# A minibinder at the surface of ribonuclease VapC

The target is ribonuclease VapC from an Acidimicrobiia bacterium.

Target sequence: MILADTSAWMEYDRGTDSPAHRKLVELIAEGGQNVAVTEPVLMEVLGGANDDQNHQRLYNLLTSLSWLAMNPAADFEGAARINRVCRTSGVAAPGYIVCMIANIAMRTESEILTADQDFHRVAELFPLKFAAMP

Starting binder: MSEEERRLEALREVFEIGLAAMEAGVELYEEVLTMSDPEERERRKEILNSLAKALSDFFREALRALRR

Here is the predicted structure of the unmutated complex.
């Protein structure tokens, strides 16, 4: 399963023709069964949509995809642990939402699709895997 | 502004608040990770686990309501 983070969905929505945008177009054209969302991604995308975006189109698309459900205790604690390990190991700690998305991906044995380099900082210390992008 | 646009804007605000609550929740778990007393740590985690579940359930219910 591929978990696309907020930055990947922003690339898709803006039509940037970046590797993340092109990968998402491919996954959706294949039926969208191999790409997923999760609660923090949905909250960031739907909570942060700008005036130039079609909120309804994004809402309809994202709610039609596979759902990697948040595990409340495990993902809150896991996000805190990832942030703490990064911070204490000399890696610039990513934000809490990035840490939570990373924990969900690792817990569900999923690959991250992202345009945000913060996930690569997590991967220096944790076994986070990335989707191939064209 | 259409009624659908107004509804989506209201839900956008709810999701922004939900994100802030998620960040605060992670921060509270970080405090628990630094506690040295195992009984107090477990008591705090039990409370935090209940709150985390409530937040997750709330978000899922809000999303299900939007699908209608």
């Amino acid at each position: 399963m591929i978990l696309a983070d907020t930055s990947a969905w922003m690339e898709y929505d803006r039509g940037t023709d970046s590797p993340a945008h092109r990968k998402l177009v491919e996954l959706i054209a294949e039926g969208g069964q191999n790409v997923a969302v999760t609660e923090p991604v949905l909250m960031e995308v739907l909570g942060g949509a700008n005036d130039d975006q079609n909120h309804q189109r994004l809402y309809n698309l994202l709610t039609s995809l596979s759902w990697l459900a948040m595990n409340p205790a495990a993902d809150f604690e896991g996000a805190a642990r990832i942030n703490r390990v990064c911070r204490t190991s000399g890696v610039a700690a990513p934000g809490y939402i990035v840490c939570m998305i990373a924990n969900i991906a690792m817990r569900t044995e999923s690959e991250i699709l992202t345009a945000d380099q913060d996930f690569h900082r997590v991967a220096e210390l944790f076994p986070l895997k990335f989707a191939a992008m064209p | 502004m259409s009624e659908e646009e107004r509804r989506l804007e209201a839900l956008r605000e709810v999701f922004e608040i939900g994100l802030a609550a998620m960040e605060a929740g992670v921060e509270l778990y970080e405090e628990v990770l630094t506690m040295s007393d195992p009984e107090e740590r477990e008591r705090r985690k039990e409370i935090l686990n209940s709150l985390a579940k409530a937040l997750s359930d709330f978000f899922r219910e809000a999303l299900r309501a939007l699908r209608r």

All structures and effects on binding described here come from computation, and none has been measured.

## The surface around target M43 and F76

The first round changes the binder from L to W at position 19 and F to Y at 59, and is predicted to be harmless, though no improvement. In the first helix, W19 keeps target E44 but trades M43 for I97. In the second, Y59 keeps target M43 and adds E39 and M70. Both sites seem to accommodate larger side chains, but the starting design remains the incumbent.

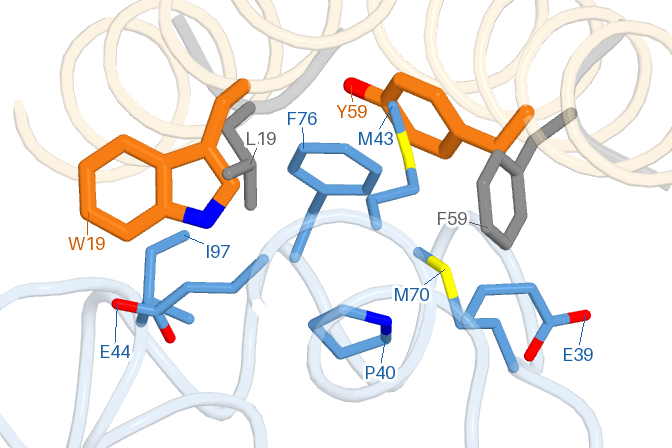
L to W at 19 and F to Y at 59 near target E39, M43, E44 and I97, with old side chains gray, new ones orange and target residues blue. In every panel, a dashed line is a polar contact in that particular model; a bond that most other predictions lack is treated as absent in the text.

Next come M to K at position 22, A to W at 52 and F to I at 59, together expected to reduce affinity sharply. No reliable binding arrangement emerges. Binder M22 normally lies among target P40, M43, M70, F76, I97 and M100, where a charged lysine would be poorly solvated. Tryptophan could also crowd target P72 and F76, so the cause is uncertain.

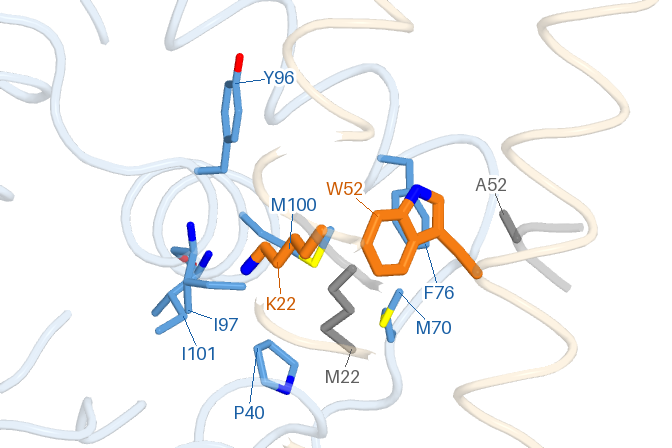
M to K at 22 and A to W at 52, overlaid on the incumbent's pose near target P40, M70, F76 and M100.

Changing V to I at position 26 and L to I at 63 is predicted to be helpful. Binder I26 retains target F76, A79, A80 and Y96 and also reaches M100, suggesting that its extra carbon fills spare hydrophobic space. Binder I63 adds target E39 to L42 and W67. Either may contribute, and both enter the new incumbent.

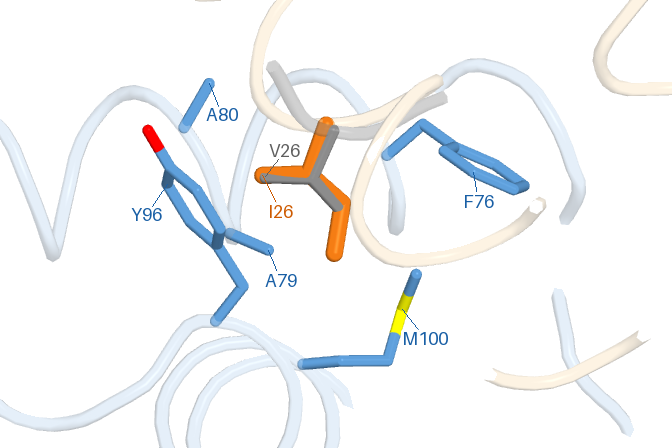
V to I at 26 among target F76, A79, A80, Y96 and M100.

## The charged border at target E77 and R87

With E to Y at position 30 and A to L at 52, affinity is expected to fall. Binder Y30 rests against target R84 and R87, giving up glutamate's salt bridge to R87 and hydrogen bond to Y96, although binder E27 now bonds to Y96. Binder L52 keeps target F76 but loses P72, hinting that bulk disturbs the fit. The incumbent stands.

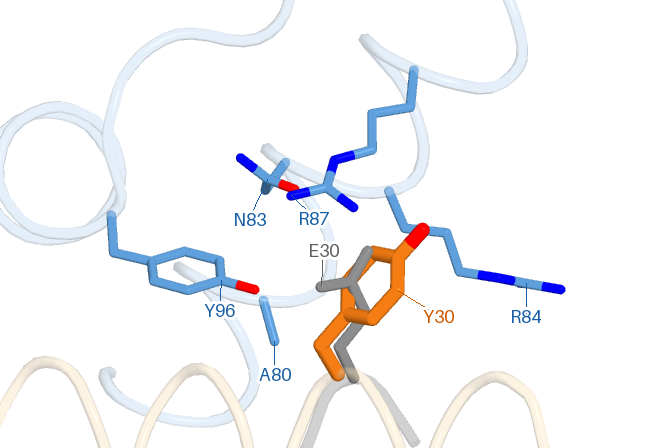
E to Y at 30 beside target R84, R87 and Y96.

The following round, Y to S at position 29 and K to H at 45, is predicted to be very harmful. Both binder residues originally meet target E77. S29 touches only target F76, and H45 offers E77 a hydrogen bond in place of a salt bridge. Losing both the ring's broad surface and a full positive charge plausibly loosens this border.

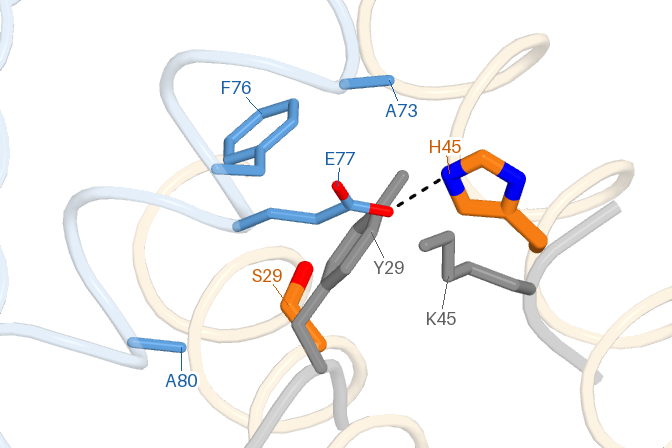
Y to S at 29 and K to H at 45 near target F76 and E77.

## The patch at target P72, A73 and F76

A large loss of affinity is expected from N to W at position 49 with A to W at 52. The complex cannot be modelled with confidence. In the incumbent, binder N49 touches target A73, and binder A52 touches P72 and F76. Indole rings may simply be too large for such a close approach.

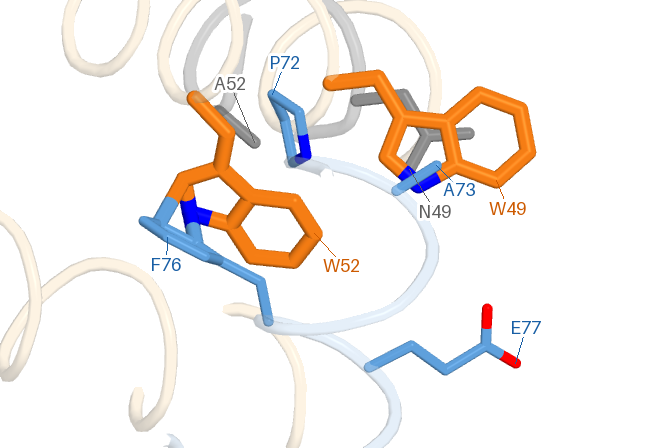
N to W at 49 and A to W at 52 near target P72, A73 and F76.

Pairing E to W at position 23 with A to W at 52 is predicted to be severely harmful, again leaving the binder's placement unresolved. Binder E23 ordinarily lies against target Y96 and I97. Tryptophan at 52 is the recurring suspect, though it never appears alone.

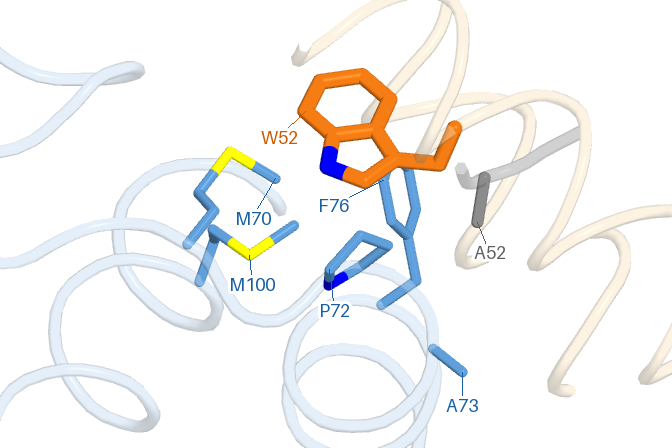
A to W at 52, overlaid on the incumbent's pose beside target P72 and F76.

E to R at position 4, N to L at 49 and R to Y at 68 are jointly expected to reduce affinity greatly. No dependable pose results. Binder E4 only grazes target Q56 and binder R68 has no lasting partner, so suspicion falls on position 49, beside target A73. The earlier contacts cannot settle the matter.

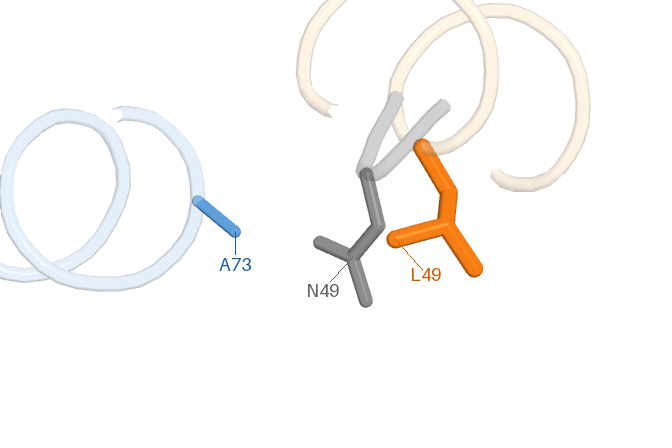
N to L at 49 beside target A73.

The prediction for Y to Q at position 29, L to M at 55 and F to V at 59 is harmful. Binder Q29 still meets target F76 and E77, and binder M55 still meets F76. Binder V59 keeps target E39 and M43 but no longer reaches M70. With most partners preserved, the cost may lie in the lost aromatic surface.

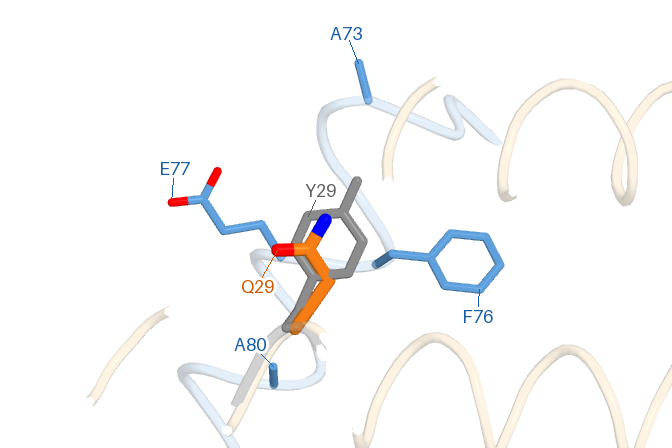
Y to Q at 29 near target F76 and E77.

Changing N to D at position 49 and L to K at 55 is expected to weaken binding drastically, and no trustworthy complex forms. Charges now replace neutral binder groups that faced target A73 and F76. Shedding water from a charge is costly when there is no complementary partner to receive it.

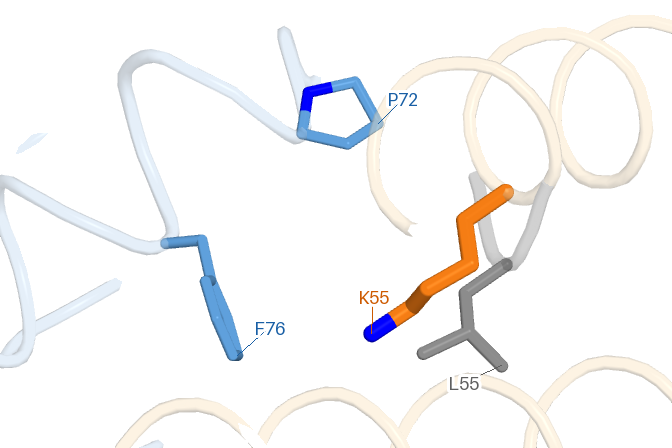
L to K at 55 near target P72 and F76.

## The surface between target W67 and Y96

I to M at position 26, A to S at 54 and I to L at 63 prove strongly harmful in the prediction. Binder M26 loses target A80, while binder L63 loses E39 and W67, keeping only L42. Position 54 has no stable contact either way. Since the other replacements stay hydrophobic, side-chain shape probably matters.

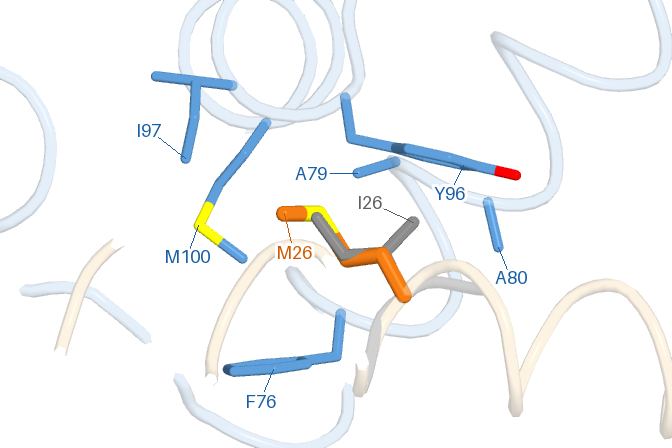
I to M at 26 among target F76, A79, A80, Y96 and M100.

E to I at position 30, R to E at 64 and L to M at 66 are expected to enhance affinity. Binder I30 abandons the salt bridge to target R87 and settles against A80, N83 and Y96, apparently a workable exchange of polar bonds for close packing. Binder M66 keeps target L46 and Y59 and gains a backbone hydrogen bond to Y59, which binder E64 merely brushes. The credit cannot be divided, and all three join the incumbent.

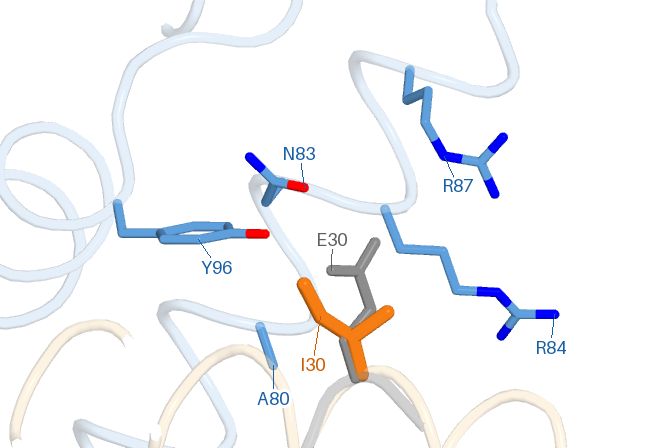
E to I at 30 near target A80, N83, R87 and Y96.

Little change in affinity is predicted for K to A at position 53 with F to I at 59. Position 53 only skims target P72 in either form. Binder I59 loses target M70 but retains E39 and M43, so a ring appears dispensable here. The incumbent is kept.

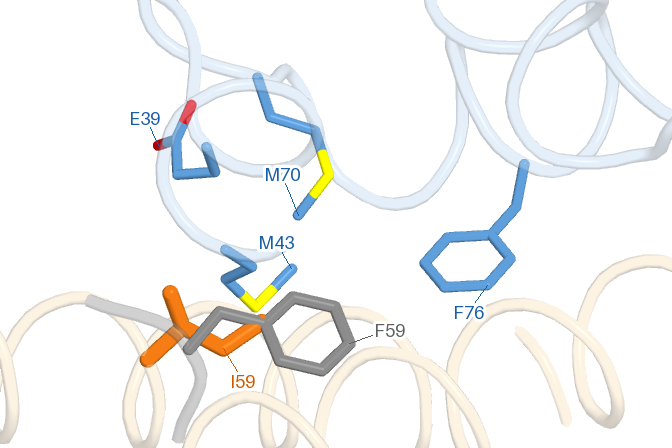
F to I at 59 near target E39, M43 and M70.

Affinity is expected to drop steeply with I to T at position 26 and L to I at 55. Binder T26 loses target F76 and M100, whereas binder I55 still touches F76. Threonine is branched like isoleucine, but its smaller, more polar side chain probably fills this hydrophobic site poorly.

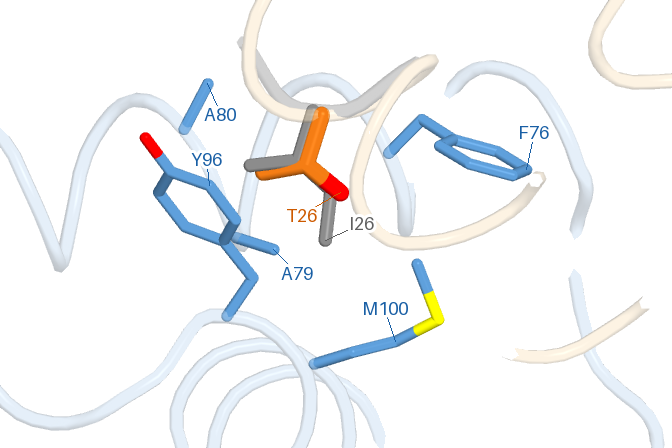
I to T at 26 among target F76, A79, A80, Y96 and M100.

## The surface near target G47, H55 and E39

The combination of L to R at position 8 and F to I at 15 is predicted to be helpful. Binder L8 has no consistent partner in the incumbent, while the longer R8 reaches target H55. Binder I15 keeps target M43 and G47 but releases L46. Several contacts elsewhere also disappear, so the gain is not readily explained. Both changes are carried forward.

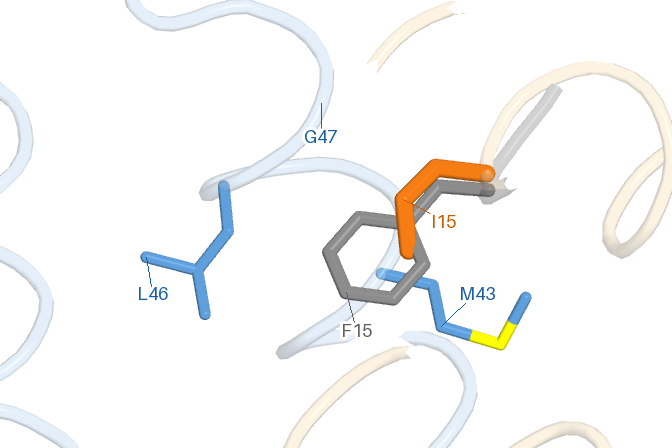
F to I at 15 beside target M43, L46 and G47.

R to L at position 60 and R to Q at 67 are expected to leave affinity essentially unchanged. Binder L60 touches target E39 without arginine's salt bridge, and binder Q67 still rests on target Y59. That ion pair seems replaceable, perhaps because water competes for both charges. The incumbent keeps its arginines.

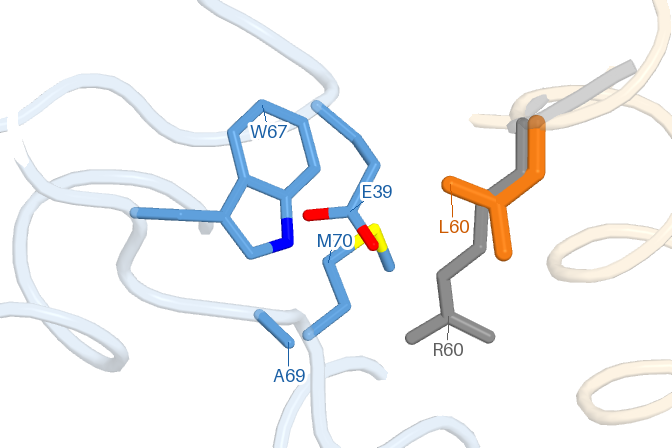
R to L at 60 near target E39 and W67.

## The interface as a whole

The best design combines the changes adopted at binder positions 8, 15, 26, 30, 63, 64 and 66. Its interface is modelled confidently, and it is predicted to bind far better than the starting design.

Final binder: MSEEERRREALREVIEIGLAAMEAGIELYIEVLTMSDPEERERRKEILNSLAKALSDFFREAIEAMRR

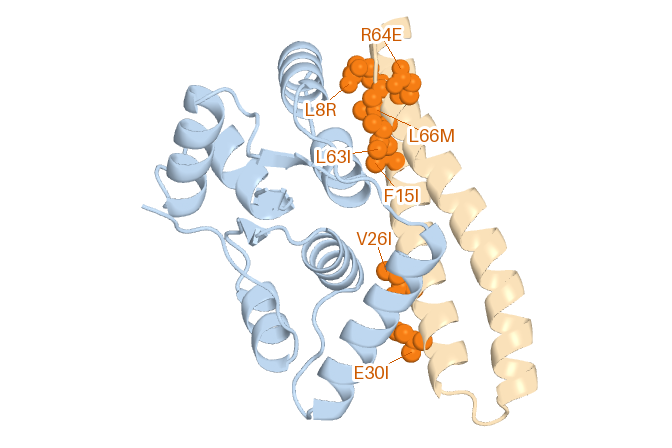
The final complex, with the target pale blue, the binder pale orange and side chains that differ from the start as orange spheres.

The predictions favor a closely fitted hydrophobic center, with binder M22 and I26 against target F76 and M100, and binder I30 extending it along A80 and Y96. They also favor keeping the binder's aromatic Y29 and positive K45 at target E77, and a nonpolar residue at 55 against target F76. Toward the other end, the preferred binder residues are I63 at target L42 and W67, M66 at Y59, I15 at M43 and R8 at H55. Binder positions 19, 59 and 60 appear more tolerant.

Because the changes come in groups, individual preferences remain inferences. The predictions argue against enlarging binder A52, replacing N49 with bulky or acidic residues, placing a charge at 22 or 55, and substituting threonine or methionine for I26.